This target is a bacterial Pleckstrin homology domain-containing protein from Tenacibaculum, and the sequence here may be only one domain of it. PH domains are small, common folds, best known from signalling proteins that work at membranes. The binder is a 91-residue helical minibinder. Everything here about structure and binding is calculated; nothing has been measured in a lab.

Target sequence: MYGNSQSKVKISDNKVIIFGMYGLELPISNIENIQLSDTIPEIITKTNGFNSGNVKKGYFDLKYFGESHLLINSGNPPYLIISAKNAKKVILNLENAKETKRLFNEIKKQLSL

Starting binder, the first template: MAFEKFFFEEFSEEAFEKLKEILEELKEKFEDDDLTESDLAEVLDIMDEIYEVAFELGESAFEALINNEAFKELKDQFQELVDEYDKRNNQ

Structure prediction before any mutation:
């Protein structure tokens, strides 16, 4: 079991909870849309965060999206893109595609409740 | 309740001291032009673990962590070091 990316994200108490220095809590009721994408827009600059190799966490200014909250753990698509009320887009992936897709499906299930 | 608060206080004291010592070491490496991305990633991993442990201890412990002024200062120190590193390396 390499990387414990699933232990860094939890769905609890009607929130998506992403732990860590650059983490966040996102009420499910605030989520307007989620999607999987094989790409993200070009990163223009890091505004406040951590950028090392394939890991990008914190706030980054992206082409088209503007300032977004990145929680990128690997160079492995797809990326989960979350749009929420009055909030920056959240873009995240996990160590591998299977884990990212599983998280997408878990959130999608909560949204249909 | 008393046990939850006691365990959090012991955990946070040890965790913050470890984090402080590592940050001091990394600041010295930065001044000696020896700091690496791997060094910074190690601190990020420690911070993420602190959040995870606090969450597992309970909602009260997690709230205490995110509102703790000493922890906020350590986070600010880490981010400042990251920013200084990035500036020197044109990132």
């Amino acid at each position: 079991m390499y990387g414990n990316s699933q232990s860094k994200v939890k769905i609890s108490d009607n929130k998506v909870i992403i732990f860590g220095m650059y983490g966040l809590e996102l009420p499910i009721s605030n989520i307007e849309n989620i999607q999987l994408s094989d790409t993200i827009p070009e990163i223009i600059t890091k505004t406040n965060g951590f950028n090392s190799g394939n890991v990008k966490k914190g706030y980054f200014d992206l082409k088209y999206f503007g300032e977004s909250h990145l929680l990128i753990n690997s160079g492995n698509p797809p990326y989960l893109i979350i749009s929420a009320k009055n909030a920056k887009k959240v873009i995240l992936n996990l160590e591998n595609a299977k884990e990212t897709k599983r998280l997408f499906n878990e959130i999608k299930k909560q949204l249909s409740l | 309740m008393a046990f939850e608060k006691f365990f959090f206080e012991e955990f946070s004291e040890e965790a913050f001291e470890k984090l402080k010592e590592i940050l001091e070491e990394l600041k010295e490496k930065f001044e000696d032009d020896d700091l690496t991305e791997s060094d910074l990633a190690e601190v990020l991993d420690i911070m993420d673990e602190i959040y995870e442990v606090a969450f597992e201890l309970g909602e009260s412990a997690f709230e205490a962590l995110i509102n703790n002024e000493a922890f906020k200062e350590l986070k600010d120190q880490f981010q400042e070091l990251v920013d200084e590193y990035d500036k020197r390396n044109n990132q």

The site on the target mixes greasy and charged surface. I17, F19, M21, Y22 and F50 offer hydrophobic contacts, K8, K10, K15 and K46 supply positive charge, and G20, G49 and S52 offer hydrogen-bonding groups. The binder covers this patch mainly with its helices 2 and 4, with helix 3 at the edge. Below, each substitution is tried on the current template, which changes only when a variant is predicted to beat it.

With respect to the target, is the Q79→N variant predicted to be an improvement on the template? Q79 sits on helix 4 of the binder. Its side chain hydrogen-bonds to target Y22 and to the backbone of G49, and it lies against N48 and G49. Asparagine keeps the amide but is shorter.

Prediction: No, a large step backward. N79 makes only slight contact with M21, Y22 and N48, and both hydrogen bonds are gone. The modelled pose shifts too, and binder E37 swaps its contact with S52 for a salt bridge with K46. The likely reason is reach: the shorter side chain no longer holds Y22 and G49. The template stays.

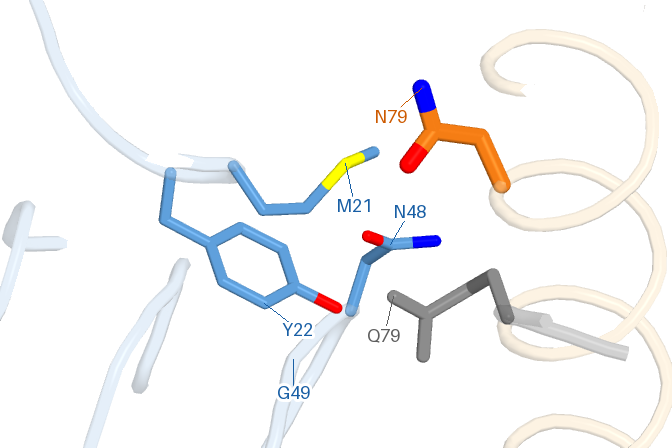
Q79→N beside target residues M21, Y22, N48 and G49, with the old side chain in gray, the new one in orange and the target in blue. These views use one predicted model apiece and draw its polar contacts as dashes; a bond that most other predictions lack is treated as absent in the text.

Is E37→Y an upgrade? E37 is on binder helix 2, where it hydrogen-bonds to target S52 and rests against it. Tyrosine is larger, aromatic and uncharged.

Prediction: No, a downgrade. Y37 actually touches more of the target, reaching F50, N51 and S52 and hydrogen-bonding to the backbone of N51. The contacts therefore don't explain the predicted loss, and the template is kept.

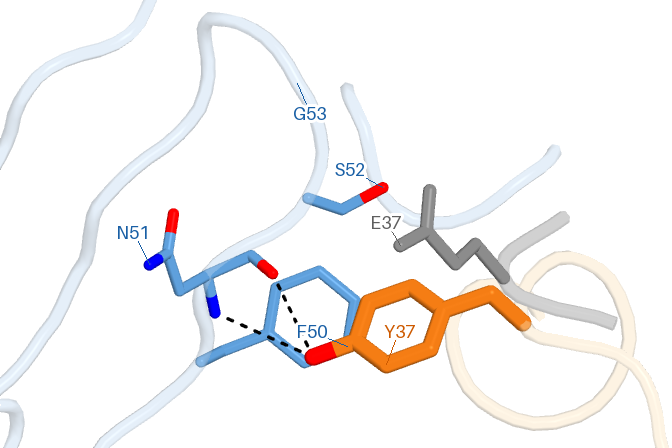
E37→Y beside target residues F50, N51, S52 and G53.

Does Q91→M weaken or strengthen the grip of this binder on the target? Q91 is the binder's last residue, in a loop, and has only a light brush with target N51. Methionine trades a polar side chain for a greasy one of similar length.

Prediction: Neither, the grip is essentially unchanged. M91 makes the same faint contact with N51. Elsewhere, binder D48 loses its salt bridge with K57, with no visible cost. The probable reason is that this position is too peripheral to matter much. The substitution is not carried forward.

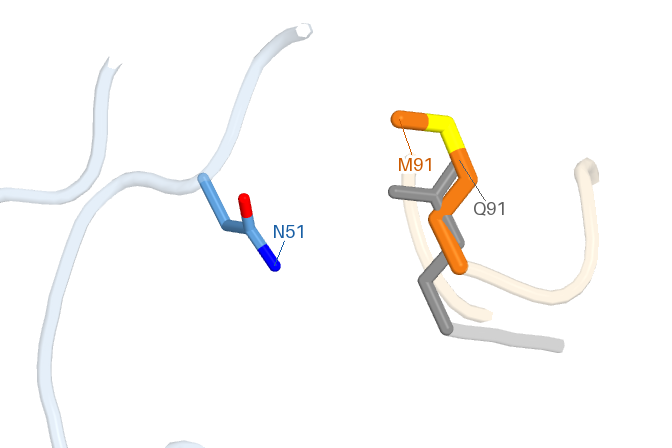
Q91→M beside target residue N51.

What does L40→V do to binding? L40 lies on binder helix 2 and lightly touches target F50. Valine is also hydrophobic, but smaller.

Prediction: It weakens binding. V40 still grazes F50, but F78 on helix 4 loses its own contact with that ring. D45 picks up contacts with G3 and N4, which evidently don't compensate. Valine's smaller bulk may leave F50 less well covered. The template remains as it was.

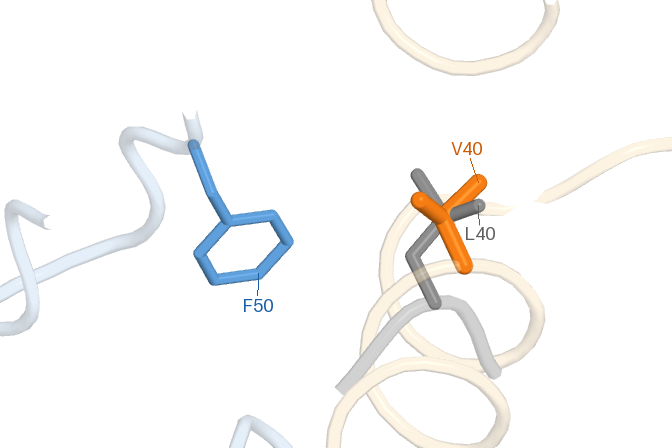
L40→V beside target residue F50.

Hypothetically, would Y51→R make this binder better or worse at binding the target? Y51 is on binder helix 2, lying against G20 and M21 in a target loop. Arginine replaces the aromatic ring with a long, positively charged chain.

Prediction: Worse, and by a large margin. R51 keeps touching G20 and M21 and even gains a hydrogen bond to the backbone of G20, while D48 loses its salt bridge with K57. One plausible reason is charge: the target surface around here is rich in lysine, which a positive side chain suits poorly. The template stands.

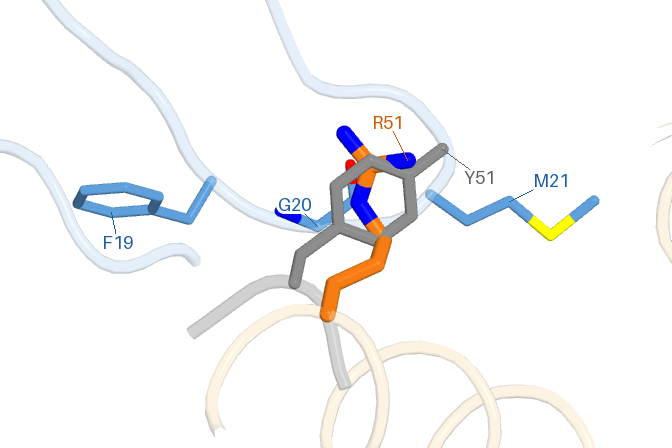
Y51→R beside target residues F19, G20 and M21.

Is the K75→M variant predicted to improve on the template? K75 sits on binder helix 4, its side chain lying along target M21. Methionine removes the positive charge and leaves a flexible hydrophobic chain.

Prediction: No, a large step backward. The model doesn't settle on a trustworthy placement for this variant, so there are no new contacts to read and no contact-based explanation to offer. The template is retained.

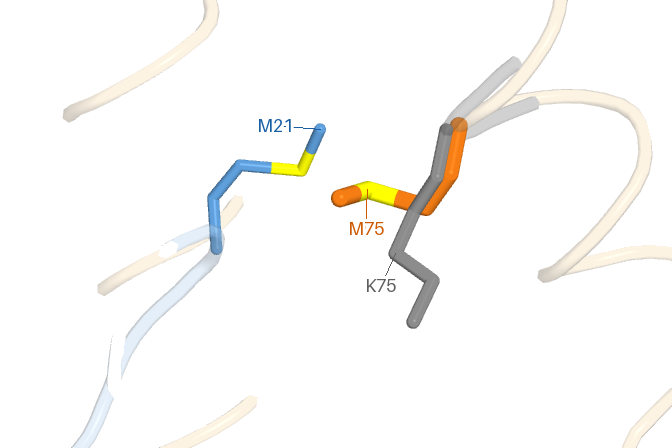
K75→M beside target residue M21, with the variant laid onto the earlier design's pose.

Is L40→R an upgrade? This is the helix 2 leucine again, lightly touching target F50. Arginine puts a long, charged side chain there.

Prediction: No, a steep downgrade. The variant has no reliable modelled pose, so its contacts can't be compared. A likely reason is that a charged group is a poor partner for the greasy ring of F50. The template doesn't change.

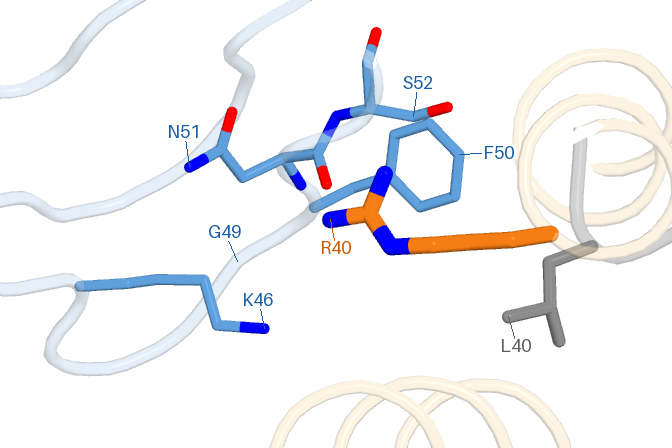
L40→R beside target residues K46, G49, F50, N51 and S52, with the variant laid onto the earlier design's pose.

Does V82→Q weaken or strengthen the binder's grip? V82 is on binder helix 4, where it presses against target F50. Glutamine is longer and polar.

Prediction: It weakens it, severely. Once more the model gives no dependable pose, so the new contacts are unknown. The loss probably reflects polarity, since glutamine replaces a hydrophobic side chain facing an aromatic ring. The template carries on.

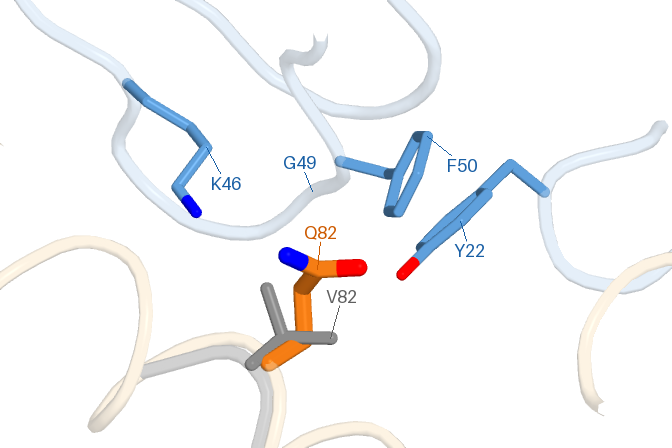
V82→Q beside target residues Y22, K46, G49 and F50, with the variant laid onto the earlier design's pose.

What does Y51→E do to binding? Position 51 still holds the tyrosine that lies against G20 and M21. Glutamate brings a negative charge and a smaller, non-aromatic side chain.

Prediction: It strengthens binding. E51 hydrogen-bonds to the backbone of G20 and touches F19 and G20, while F62 on helix 3 gains contacts with I17 and E25. Some contacts go as well: D48 lets go of M21 and K57, and F78 of F50. A negative charge probably suits this lysine-rich surface, in line with the poor showing of arginine here. The Y51→E variant becomes the new template.

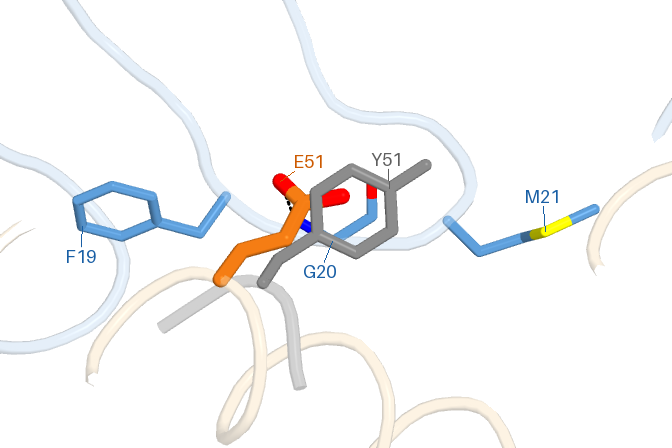
Y51→E beside target residues F19, G20 and M21.

Hypothetically, would E52→D make this binder better or worse? E52, next along binder helix 2, hydrogen-bonds to target S7 and also touches F19. Aspartate keeps the charge on a shorter side chain.

Prediction: Worse. D52 hydrogen-bonds to S5 and forms a salt bridge with K8, but the whole pose shifts, E37 loses S52, and L44 loses Y22. The new polar contacts don't make up for this. Perhaps the shorter chain can't keep the S7 and F19 contacts in the original pose. The template, now carrying E51, stays.

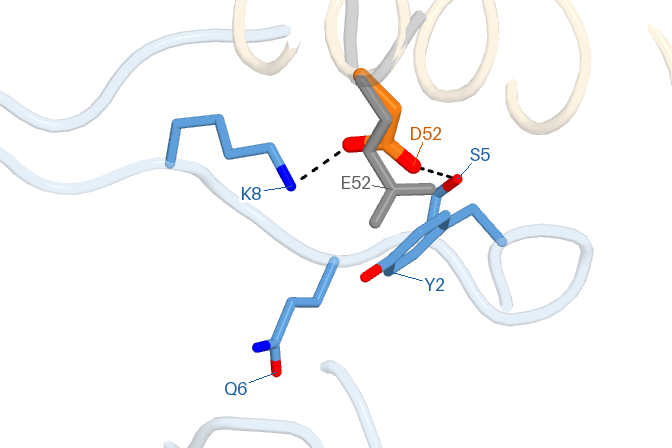
E52→D beside target residues Y2, S5, Q6 and K8, with the old binder laid onto the new pose.

Is the D48→L variant predicted to be an improvement on the template? In the current template, D48 on binder helix 2 forms a salt bridge with target K8 and lies against it. Leucine gives up the charge for a hydrophobic side chain.

Prediction: Yes, an improvement. L48 still touches K8 and adds contacts with F19 and G20. The salt bridge is lost, but hydrophobic contact with F19 probably more than repays it. The template now carries both E51 and L48.

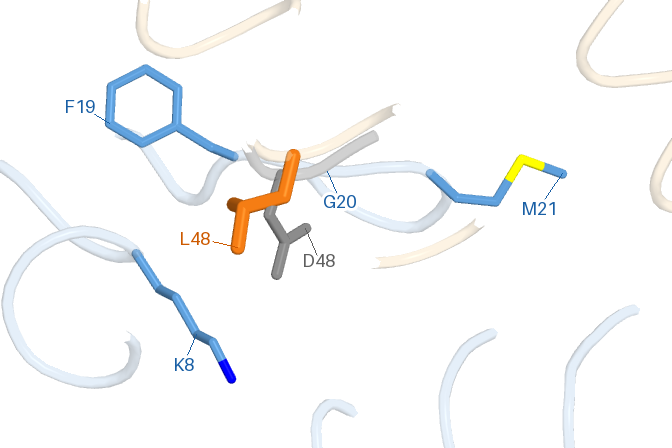
D48→L beside target residues K8, F19, G20 and M21.

Is L44→F an upgrade? L44 is on binder helix 2, nestled among target M21, Y22 and F50. Phenylalanine is also hydrophobic, but bulkier and aromatic.

Prediction: No, a downgrade. F44 touches the same three residues, and K75 even gains a hydrogen bond to the backbone of G20. The listed contacts don't account for the loss, though the larger ring may simply fit less well in this spot. The template is unchanged.

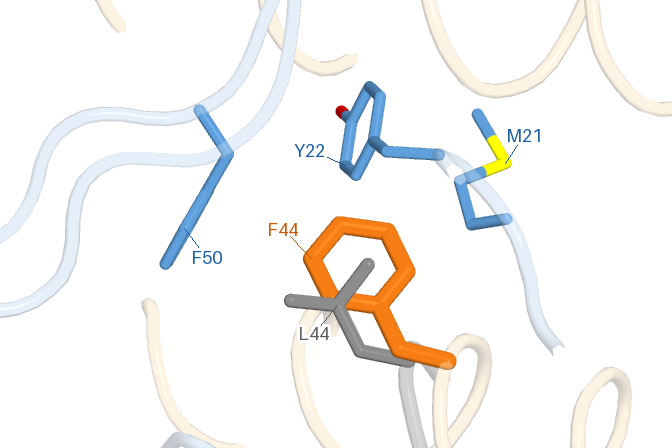
L44→F beside target residues M21, Y22 and F50.

Does L40→P weaken or strengthen the grip? In this template L40 makes a fuller contact with target F50. Proline is a compact residue that tends to disrupt helices, and position 40 lies within helix 2.

Prediction: It weakens it, by a large margin. P40 still touches F50, but E37 loses its contacts with S52 and E52 loses F19. Strain in the helix is the probable cause, since the direct contact survives while its neighbors suffer. The template holds.

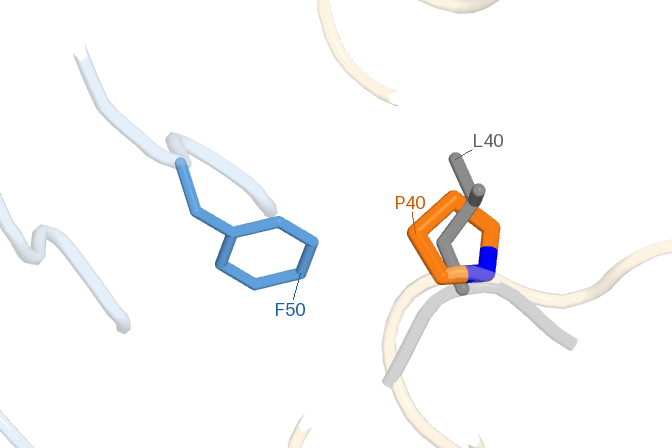
L40→P beside target residue F50.

What does E37→S do to binding? E37 hydrogen-bonds to target S52 and rests against it. Serine is small, polar and uncharged.

Prediction: Nothing notable; binding holds steady. S37 keeps the hydrogen bond to S52 but loses the broader contact. That retained bond may be why so little changes. The template keeps its glutamate.

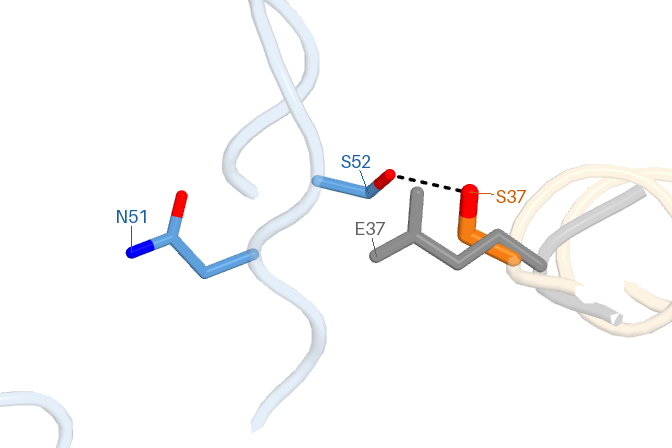
E37→S beside target residues N51 and S52.

Hypothetically, would Q79→L make this binder better or worse at binding the target? Q79 hydrogen-bonds to Y22 and to the backbone of G49, and touches Y22, N48 and G49. Leucine is similar in size but can't hydrogen-bond through its side chain.

Prediction: Much worse. L79 still touches Y22, and its backbone hydrogen-bonds to N48, but both side-chain hydrogen bonds vanish. E37 also loses S52, and F55 loses I17. The missing amide is the likely culprit. The template is kept.

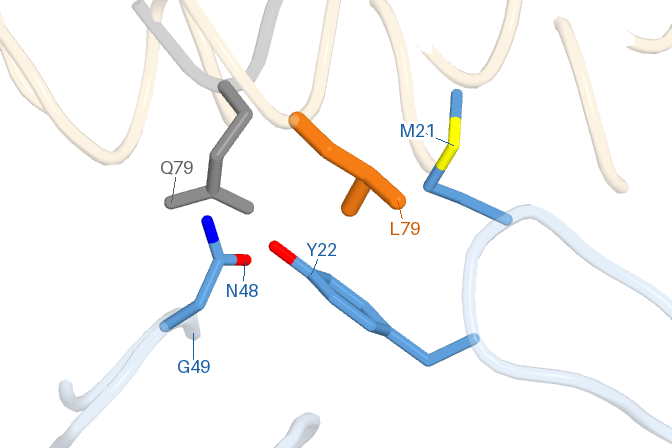
Q79→L beside target residues M21, Y22, N48 and G49.

Is Q79→N, now tried in the updated template, predicted to be an improvement? The glutamine makes the same contacts as in the previous question, and asparagine again offers a shorter amide.

Prediction: No, a step backward. N79 hydrogen-bonds to Y22 and N48 but loses G49, and V82 loses its contact with F50. The amide alone doesn't seem to be enough; glutamine's extra length probably matters too. The template stays put.

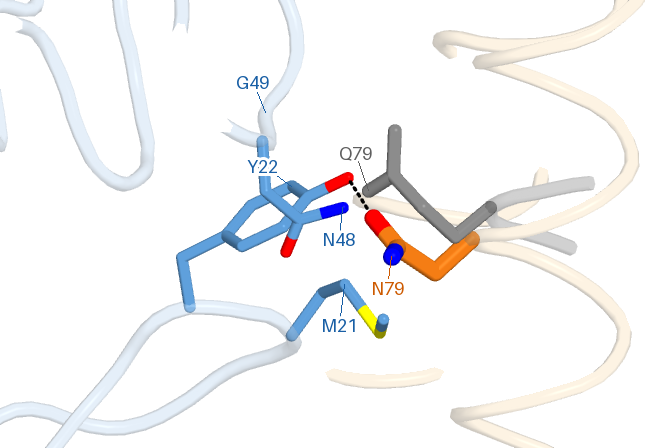
Q79→N in the updated template, beside target residues M21, Y22, N48 and G49.

Is E56→R an upgrade? E56 is on binder helix 2 and only lightly touches target K10. Arginine reverses its charge.

Prediction: No, more of a sidegrade. R56 makes no lasting contact with the target. With so little contact to begin with, even a charge reversal probably has little to act on. The template is left alone.

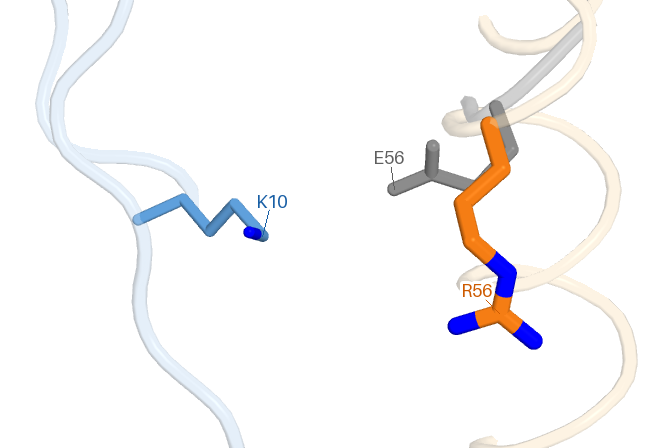
E56→R beside target residue K10.

Does F62→Y weaken or strengthen the binder's grip? F62, on binder helix 3, touches target I17, F19 and E25. Tyrosine keeps the aromatic ring and adds a hydroxyl.

Prediction: Neither, the grip is essentially unchanged. Y62 touches the same three residues, so the shared ring probably does most of the work. The template keeps phenylalanine.

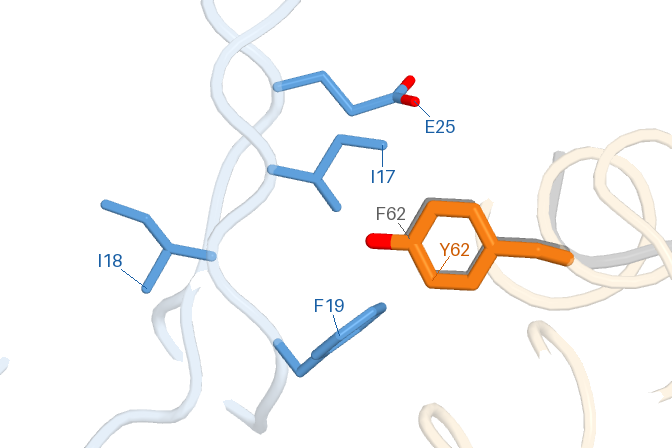
F62→Y beside target residues I17, I18, F19 and E25.

What does I66→V do to binding? I66, also on binder helix 3, rests against target E25. Valine is slightly smaller.

Prediction: Nothing notable; binding holds steady. V66 has only a faint contact with E25, so this edge contact probably contributes little. The template stays as it is.

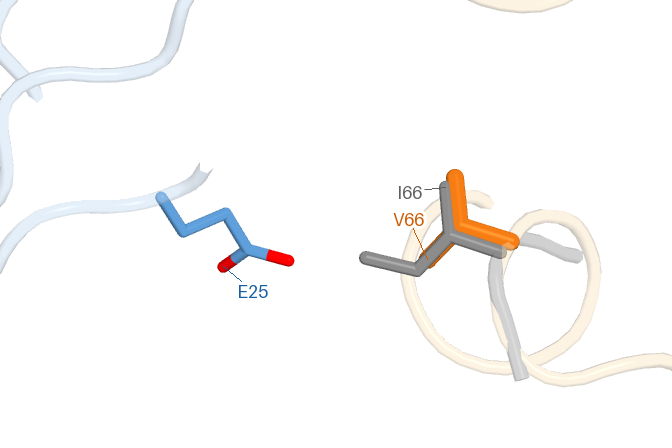
I66→V beside target residue E25.

The overall best is therefore the template carrying Y51→E and D48→L, predicted to bind far better than the starting binder.

Final binder: MAFEKFFFEEFSEEAFEKLKEILEELKEKFEDDDLTESDLAEVLDIMLEIEEVAFELGESAFEALINNEAFKELKDQFQELVDEYDKRNNQ

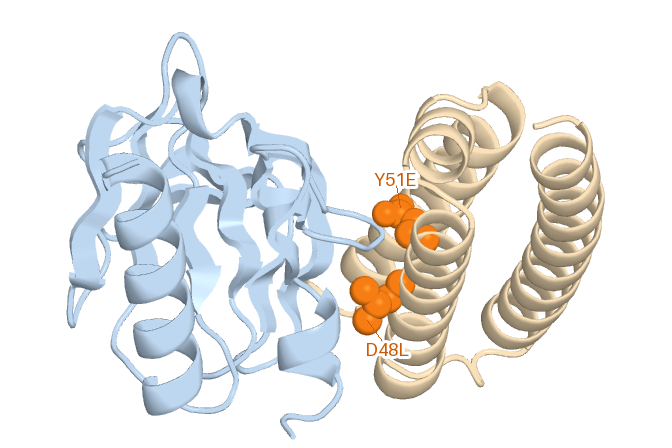
The whole final complex, with the target in pale blue, the binder in pale orange and the side chains that differ from the start as orange spheres.

What does this target want from a binder? The predictions favor a hydrophobic strip on helices 2 and 4 facing M21, Y22 and F50. L40 and L44 are best left as leucine among the residues tried, and V82 shouldn't become glutamine. At position 40, a smaller side chain costs something, while a charge or a proline costs far more.

Position 79 needs glutamine's combination of amide and length: asparagine falls short in both templates, and leucine does badly too. Position 51, beside G20, favors glutamate over tyrosine and disfavors arginine. Position 48 favors leucine over aspartate, though that was tested only with E51 already in place. Position 52 favors glutamate over the shorter aspartate, and K75 is better kept than changed to methionine, for reasons the contacts don't reveal.

Other positions look more forgiving. Serine does about as well as glutamate at 37, though tyrosine does not, and an aromatic ring at 62 works with or without a hydroxyl. The single substitutions tried at 56, 66 and 91 change little. The predictions favor protecting the F50 contacts and the Q79 hydrogen bonds first, and avoiding positive charge at 51 and polar or charged side chains against F50.